A protein surface that mixes oily side chains with carboxylates poses a double problem: a binder must shield the former from water while leaving the latter solvated or paired with opposite charges. The site considered here, on the head completion protein gp15 of Bacillus phage SPP1, was such a surface.

Target sequence: MDIQRVKRLLSITNDKHDEYLTEMVPLLVEFAKDECHNPFIDKDGNESIPSGVLIFVAKAAQFYMTNAGLTGRSMDTVSYNFATEIPSTILKKLNPYRKMAR

Starting minibinder, 67 residues: PSLLERLVQKVLELFHRVFTGQINAATRRLLASARRDLEEMQARGETHTPHGRFLERMFYFLARKMQ

Predicted structure:
């Protein structure tokens, strides 16, 4: 998994966050595969991450990187899960790639 | 707050502390607390969802960074 594509999408030109991205990007790709029920394998059997999924990964990584958790709180928020914490505008980018369950 | 919600909050706080260089005694206590919550979820079979697997993987990564 090459973090340079994510860095270009986010206009990051330095290496300050490379360690973070190297670890977070694969985790978010695996999350997207799980959420979509889709391994993202092309017709030749190679992993092919669609542009929309890569945009999701980049925006989710940016969300966590810039929202440094200093303001993340235990408010009396009832529903607190990973999918809910990612803004819905970002999470919806996965919608075209979800496999249909009946 | 559910066990999952508490684990999410602890993992996010650990993530913040690791990537801002705040690895101190309080951070290590938080790691131990998060480990206990994760082990309880694993014992209940509650980590077999997309976000459960993501949190589990992130926790193990953060624990290794703190070694």
């Amino acid at each position: 998994m090459d973090i340079q594509r994510v860095k270009r999408l986010l206009s990051i030109t330095n290496d300050k966050h490379d360690e973070y991205l190297t670890e977070m990007v694969p985790l978010l790709v695996e999350f997207a595969k799980d959420e979509c029920h889709n391994p993202f394998i092309d017709k030749d059997g190679n992993e092919s991450i669609p542009s929309g999924v890569l945009i999701f990964v980049a925006k989710a990584a940016q969300f966590y990187m810039t929202n440094a958790g200093l303001t993340g709180r235990s408010m009396d928020t009832v529903s607190y899960n990973f999918a809910t914490e990612i803004p819905s505008t970002i999470l919806k980018k996965l919608n075209p790639y979800r496999k249909m369950a009946r | 707050p559910s066990l999952l919600e508490r684990l999410v909050q602890k993992v996010l706080e650990l993530f913040h502390r690791v990537f801002t260089g705040q690895i101190n005694a309080a951070t290590r206590r938080l790691l131990a607390s998060a480990r206990r919550d994760l082990e309880e979820m694993q014992a209940r079979g509650e980590t077999h969802t997309p976000h459960g697997r993501f949190l589990e993987r992130m926790f193990y990564f953060l624990a290794r960074k703190m070694q």

All structures and effects on binding described here were computed by a model, and none was measured in an experiment.

In the starting design, which served as the first running best, binder helix 1 laid Leu12, Phe15, His16 and Phe19 along a patch that included target Tyr20, Met24, Tyr64 and Ala68. On binder helix 3, Pro50, Phe54, Met58 and Phe61 followed the target helix from Glu23 to Glu35, while Arg53 and Lys65 formed salt bridges with target Asp34 and Glu19, respectively.

The first mutant, E5I/F15M/P50H, was predicted to diminish binding sharply. Binder Phe15 had rested on target Tyr20 and Met24, and binder Pro50 on target Phe31, Asp34 and Glu35. The mutant could not be placed reliably, so the loss could not be traced to any one change.

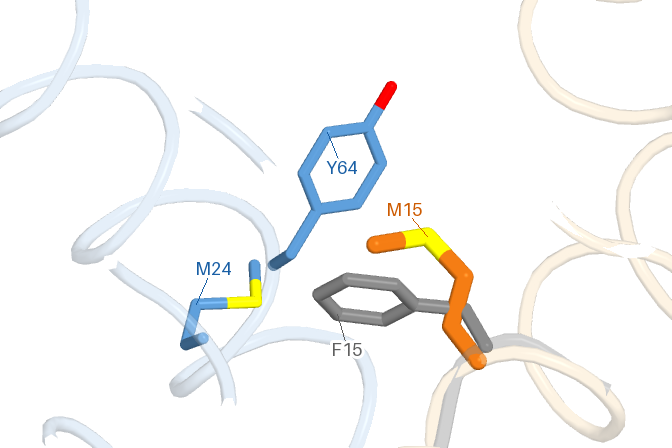
F15M near target Met24 and Tyr64, with the old binder laid onto the new pose, the old side chain in gray, the new in orange and target residues in blue. The close-ups each come from a single predicted structure, whose polar contacts are dashed; the text goes by what most predictions agree on, which may be fewer bonds.

H16W/F19L/K65N was predicted to diminish binding. Binder Trp16 spread over target Ala68, Gly69, Gly72 and Met75 but lacked the histidine's hydrogen bond to the Ala68 backbone. Binder Leu19 kept only target Tyr20, and the neutral Asn65 gave up the salt bridge to target Glu19. New hydrogen bonds from binder Gln9 apparently did not repay these losses.

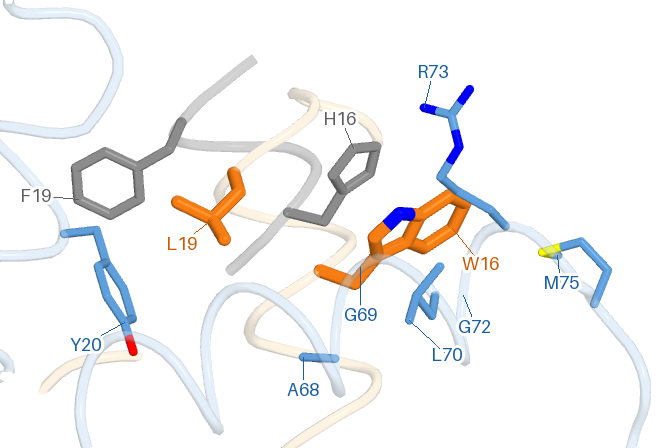
H16W and F19L among target Tyr20, Ala68, Gly69, Gly72 and Met75.

With E5V/F15W, predicted binding was essentially unchanged. Binder Val5 met target Thr84, and the larger ring of Trp15 reached target Glu23 and Leu27 as well as Tyr20 and Met24. However, binder Leu12 left target Tyr64 and binder His16 packed less against target Ala68, so gains and losses may have cancelled.

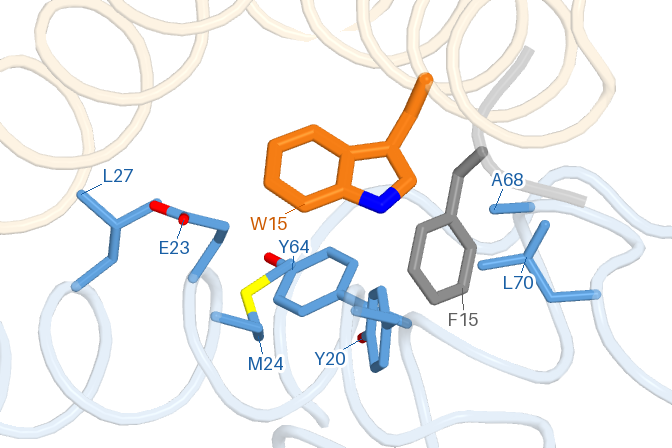
F15W beside target Tyr20, Glu23, Met24 and Leu27.

The pair H16N/P50I was predicted to diminish binding, and it yielded no trustworthy pose. Asparagine may have been too short to reach the backbone of target Ala68, or the branched isoleucine may have fitted poorly where proline had met target Phe31.

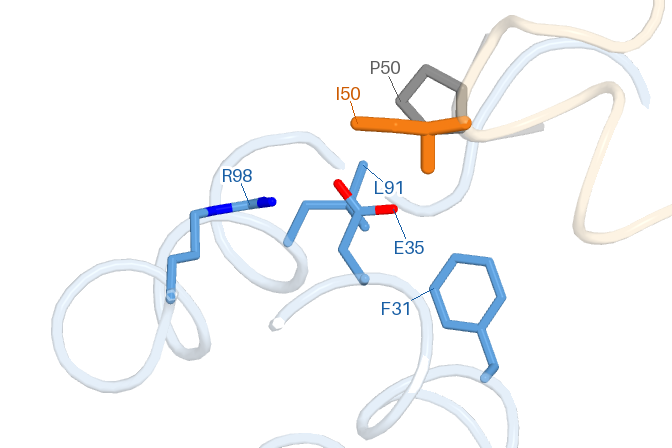
P50I near target Phe31 and Glu35, with the old binder laid onto the new pose.

Combining R53N with M58I was predicted to diminish binding. The first change removed the charge that paired with target Asp34, and the second put a stiffer, branched side chain where methionine had lain across target Met24 and Leu27. Either could have mattered, but the new geometry was uncertain.

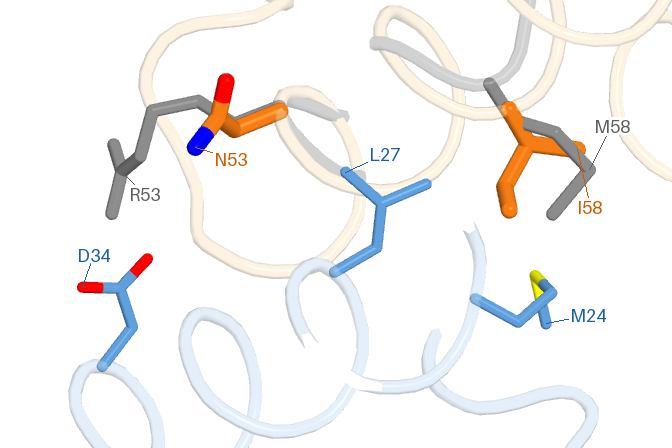
M58I and R53N with target Met24, Leu27 and Asp34.

Q9R/H16R/F54L left predicted binding about where it was. Binder Leu54 kept the phenylalanine's contacts with target Leu27, Leu28 and Phe31 and exchanged target Met24 for Tyr64. Binder Arg9 gained a hydrogen bond to the backbone of target Tyr80, whereas Arg16 lost the one to target Ala68 and lay against target Met75.

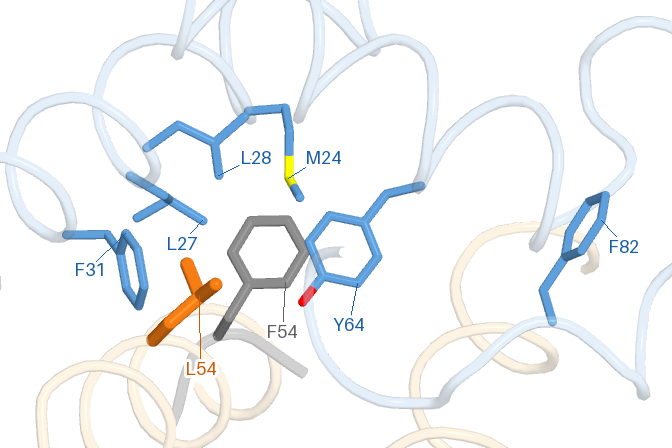
F54L among target Met24, Leu27, Leu28, Phe31 and Tyr64.

P50Y/R57H/M58W was predicted to diminish binding greatly, and no dependable complex emerged. All three changes put aromatic rings on binder helix 3, which faced the target helix bearing Met24, Leu27 and Phe31. Crowding between the helices was a plausible cause.

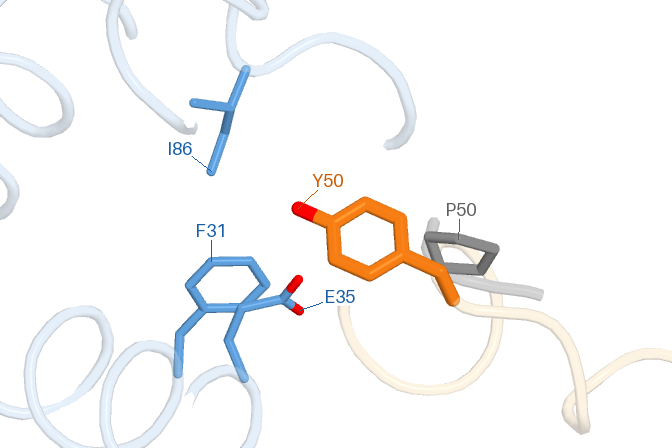
P50Y near target Phe31, Glu35 and Ile86, with the old binder laid onto the new pose.

The mutant E5Q/F19D was predicted to diminish binding. Binder Glu5 had no steady partner, but binder Phe19 had covered target Glu19 and Tyr20. Although the new pose was unreliable, an aspartate there would be expected to sacrifice nonpolar packing and bring like charges together.

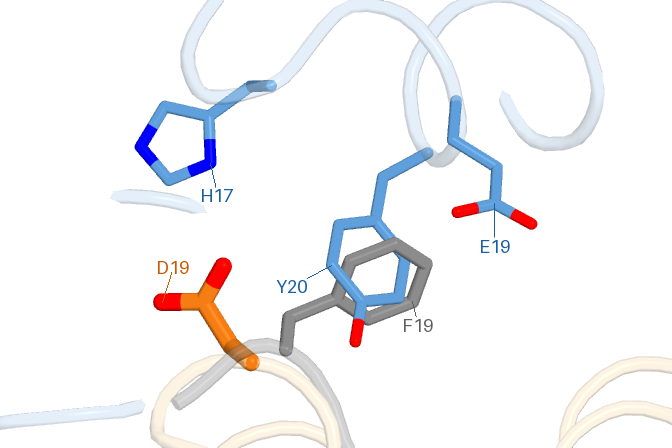
F19D beside target His17, Glu19 and Tyr20.

E5V/F15Y was predicted to diminish binding severely, leaving the binder without a well-defined position. Since E5V had been tolerated alongside Trp15, suspicion fell on the tyrosine. Size alone seemed an unlikely cause, tryptophan being larger, but the hydroxyl may have lacked a partner near target Tyr20 and Met24.

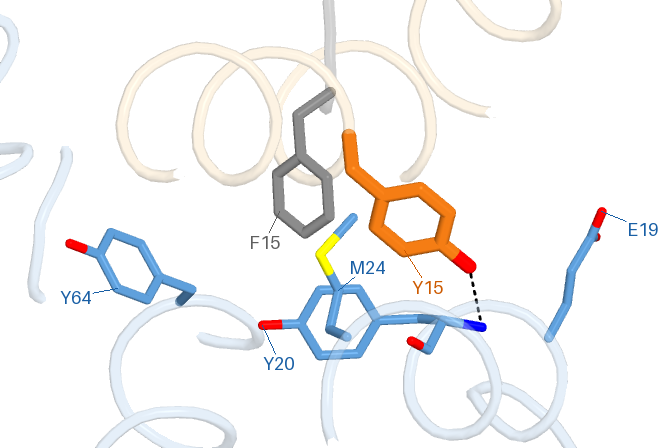
F15Y with target Glu19, Tyr20, Met24 and Tyr64.

Together, E5T, R53H and F54W were predicted to diminish binding steeply. Binder Phe54 had been enclosed by target Met24, Leu27, Leu28 and Phe31, where an indole may not have fitted, and histidine was a poor substitute for the arginine paired with target Asp34. There was no credible pose against which to check either idea.

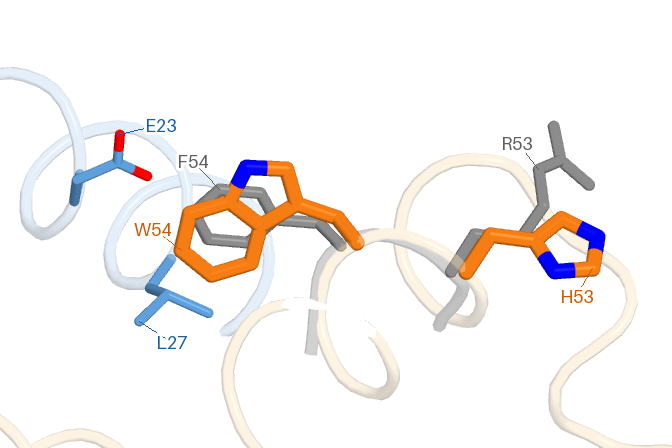
F54W and R53H with target Glu23 and Leu27, the old binder laid onto the new pose.

E5I/R57M was predicted to diminish binding and gave no settled pose. Binder Arg57 had only grazed target Leu27, Glu30 and Asp34, so direct contacts explained little. Its positive charge may have complemented those acids from a distance.

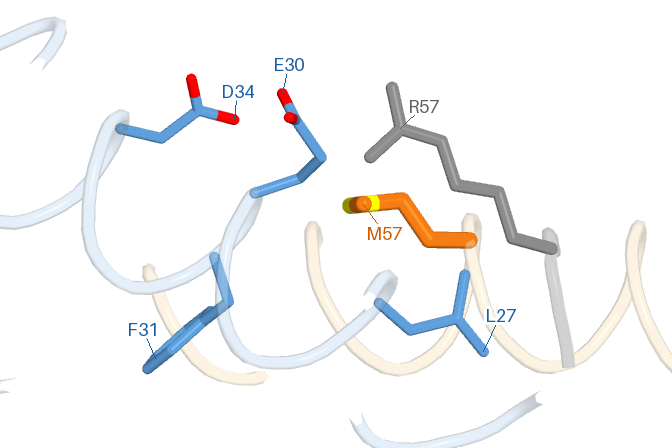
R57M near target Leu27, Glu30, Phe31 and Asp34.

Pairing H16I with P50Y was predicted to diminish binding heavily. An isoleucine side chain could not hydrogen-bond to target Ala68, and tyrosine was far bulkier than the proline beside target Phe31. Like the earlier mutants lacking binder Pro50, this one could not be placed with confidence.

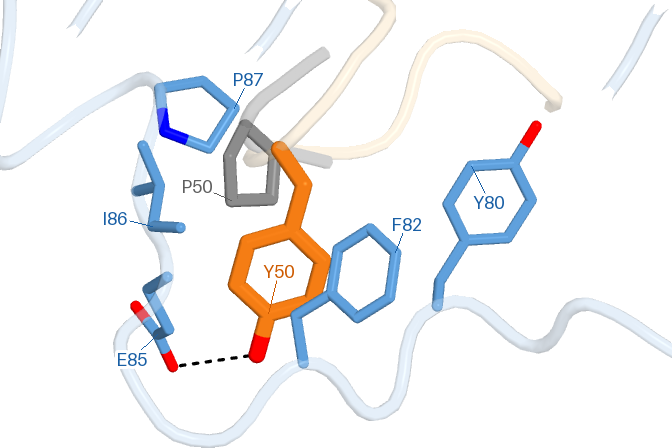
P50Y near target Phe82, Glu85 and Ile86, with the old binder laid onto the new pose.

E13D/F54L was predicted to boost binding greatly, and it became the running best. Binder Leu54 again traded target Met24 for Tyr64 while keeping Leu27, Leu28 and Phe31. On binder helix 1, Leu12 gained target Asn67, His16 gained a hydrogen bond to the backbone of target Gly69, and Phe19 reached target Leu70. The smaller leucine may have let both helices settle more closely. Yet F54L had brought no gain alongside Q9R and H16R, so either those changes masked it or Asp13 contributed, although neither acid at binder position 13 held a steady contact.

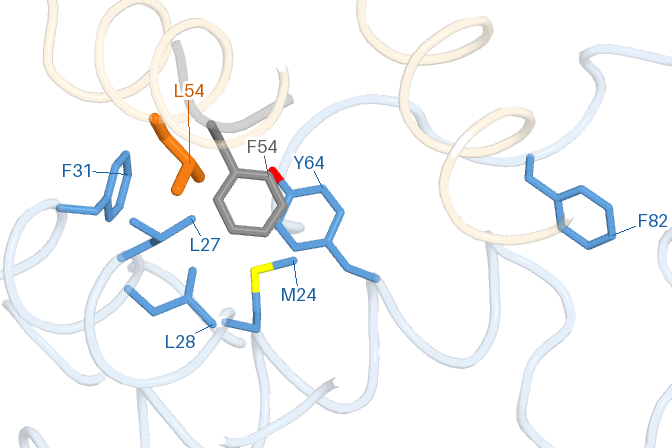
F54L surrounded by target Leu27, Leu28, Phe31 and Tyr64.

On this new background, L12N/L54I/F61R was predicted to diminish binding sharply. The pose shifted: polar binder Asn12 left target Tyr64, Asn67 and Ala68 for Asn81 and Phe82, Ile54 lost target Leu28 and Tyr64, and binder His16 lost its bonds to target Ala68 and Gly69. A salt bridge from binder Arg61 to target Glu23 apparently could not offset the disturbed packing.

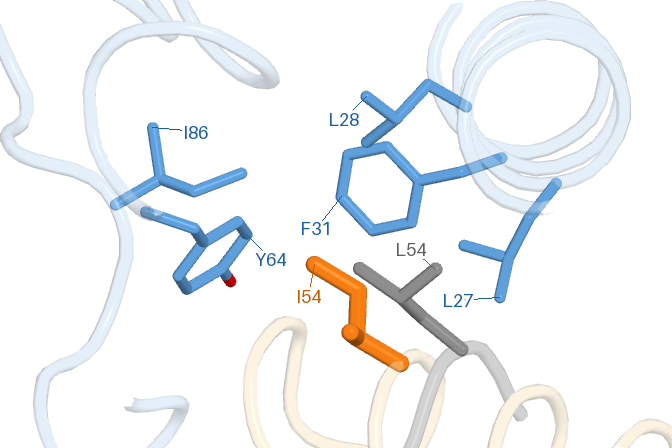
L54I among target Leu27, Leu28, Phe31, Tyr64 and Ile86.

H16V/H51N was predicted to diminish binding by a wide margin. Binder Val16 still touched target Ala68 but could not form the histidine's hydrogen bonds. Binder Asn51 hydrogen-bonded to target Glu85 and Ile86, while its neighbor Pro50 came away from target Phe31. The new polar contacts seemed to be worth less than those surrendered.

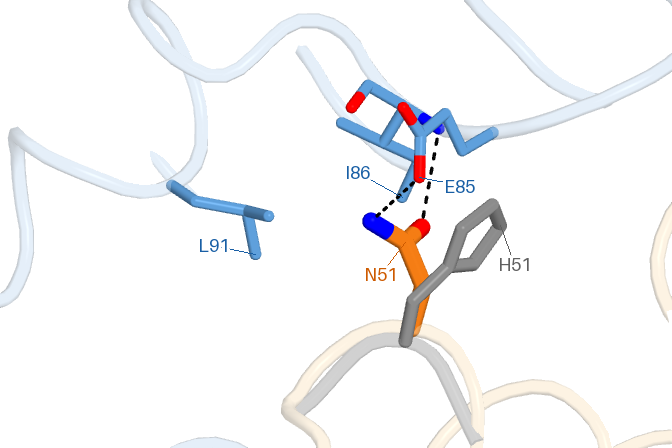
H51N near target Glu85, Ile86 and Leu91, with the old binder laid onto the new pose.

F15M/H16R/K65R was predicted to boost binding strongly, and all three changes entered the running best. Binder Met15 lay on target Tyr20 and Ala68, where phenylalanine had met Tyr20 and Met24, and binder Phe61 gained target Met24 and Leu27. The broad guanidinium group of binder Arg65 bridged target Glu19 and Glu23, whereas lysine had reached only Glu19. Binder Arg16 merely brushed the target, so the histidine's hydrogen bonds were dispensable here. No change was isolated, but the result suggested that F15M alone had not caused the first mutant's loss.

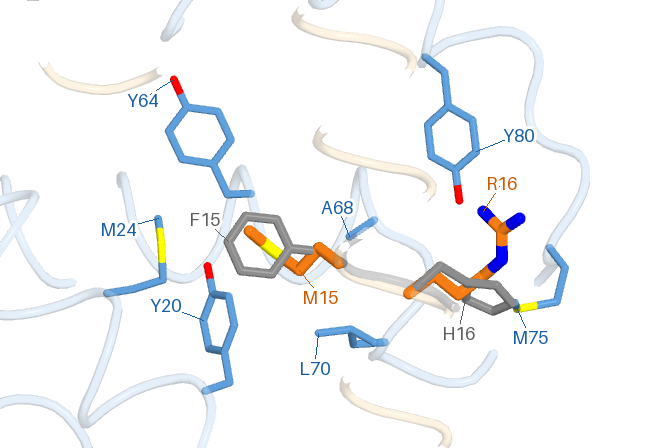
F15M and H16R with target Tyr20, Met24, Ala68, Leu70 and Tyr80.

Q9N/L12F made no appreciable difference to predicted binding and was not kept. Binder Asn9 hydrogen-bonded to target Arg73, and Phe12 met target Tyr64 and Gly69 in place of Asn67 and Ala68. Perhaps in exchange, binder Met15 lost target Ala68 and binder Phe19 lost target Leu70.

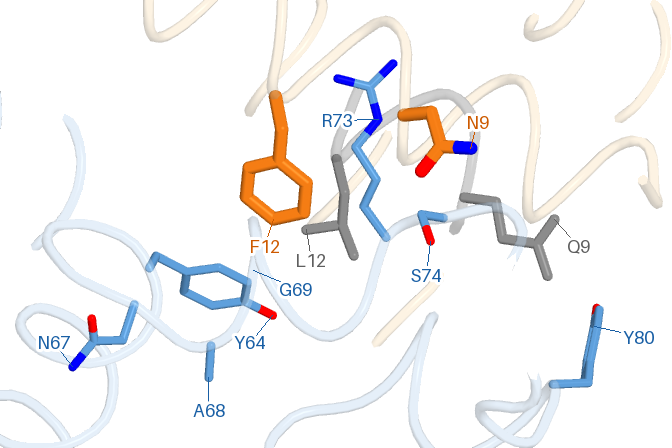
L12F and Q9N near target Tyr64, Asn67, Ala68, Gly69 and Arg73.

V8A/F61M was predicted to boost binding slightly, enough to become the running best. Binder Ala8 kept the valine's contact with target Thr84, and Met61 kept target Glu23 and Leu27 while releasing Met24. Binder Leu12, Met15 and Phe19 gained target Tyr64, Met24 and Glu23, respectively, as though the slimmer side chains allowed a closer approach.

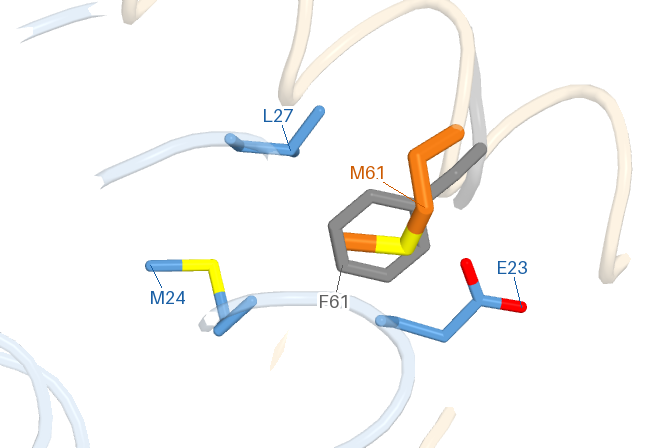
F61M beside target Glu23, Met24 and Leu27.

Predicted binding held steady with R36A/M41F/H51M, and the running best stood. Positions 36 and 41, on binder helix 2, had no lasting contact with the target before or after. Binder Met51 settled against target Phe31, which histidine had only skimmed, but binder Met58 lost target Tyr64.

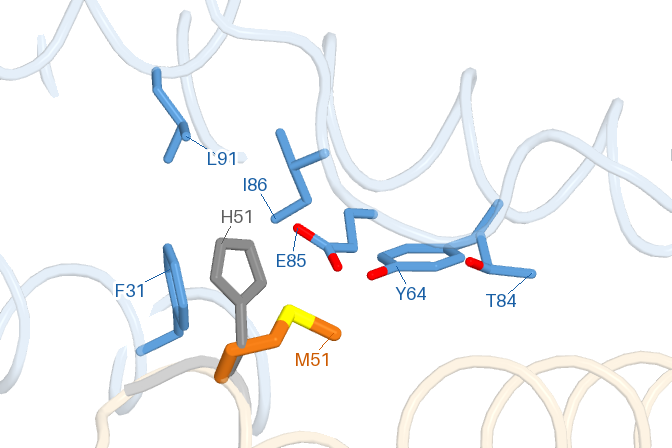
H51M among target Phe31, Tyr64, Glu85 and Ile86.

The best design overall therefore carried V8A, E13D, F15M, H16R, F54L, F61M and K65R, which together were predicted to boost binding far beyond that of the start, with a confidently modelled interface.

Final sequence: PSLLERLAQKVLDLMRRVFTGQINAATRRLLASARRDLEEMQARGETHTPHGRLLERMFYMLARRMQ

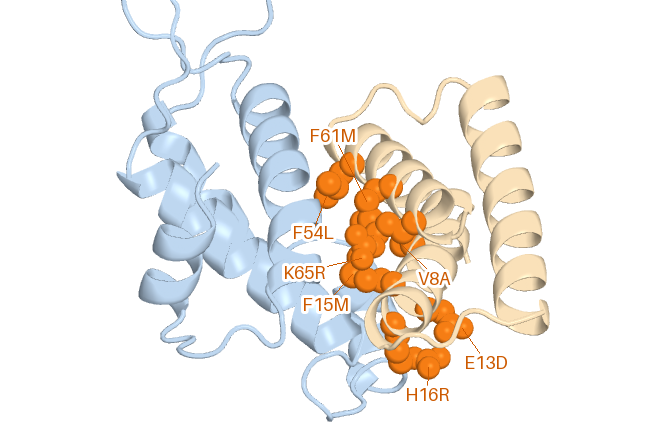
The whole final complex, with the target in pale blue, the binder in pale orange and side chains that differ from the start as orange spheres.

The predictions favored a nonpolar center built from moderately sized side chains. On binder helix 3, this meant leucine at 54 against target Leu27, Leu28, Phe31 and Tyr64, methionines at 58 and 61 over target Met24 and Leu27, and proline at 50 beside target Phe31. On binder helix 1, it meant Leu12 against target Tyr64 and Ala68, with Met15 and Phe19 around target Tyr20. At the rim, the predictions favored positive charge: binder Arg53 and Arg57 paired with target Asp34, binder Arg64 with target Glu23, and binder Arg65 with target Glu19 and Glu23.

They disfavored mutants that replaced binder Pro50, put tryptophan at 54 or 58, removed the charge at 53, 57 or 65, or brought Asn12, Tyr15 or Asp19 into the binder's nonpolar face. At binder position 16, only histidine and arginine appeared in designs that held their ground. Because every mutant combined changes, each of these preferences remained an inference about a residue in its context.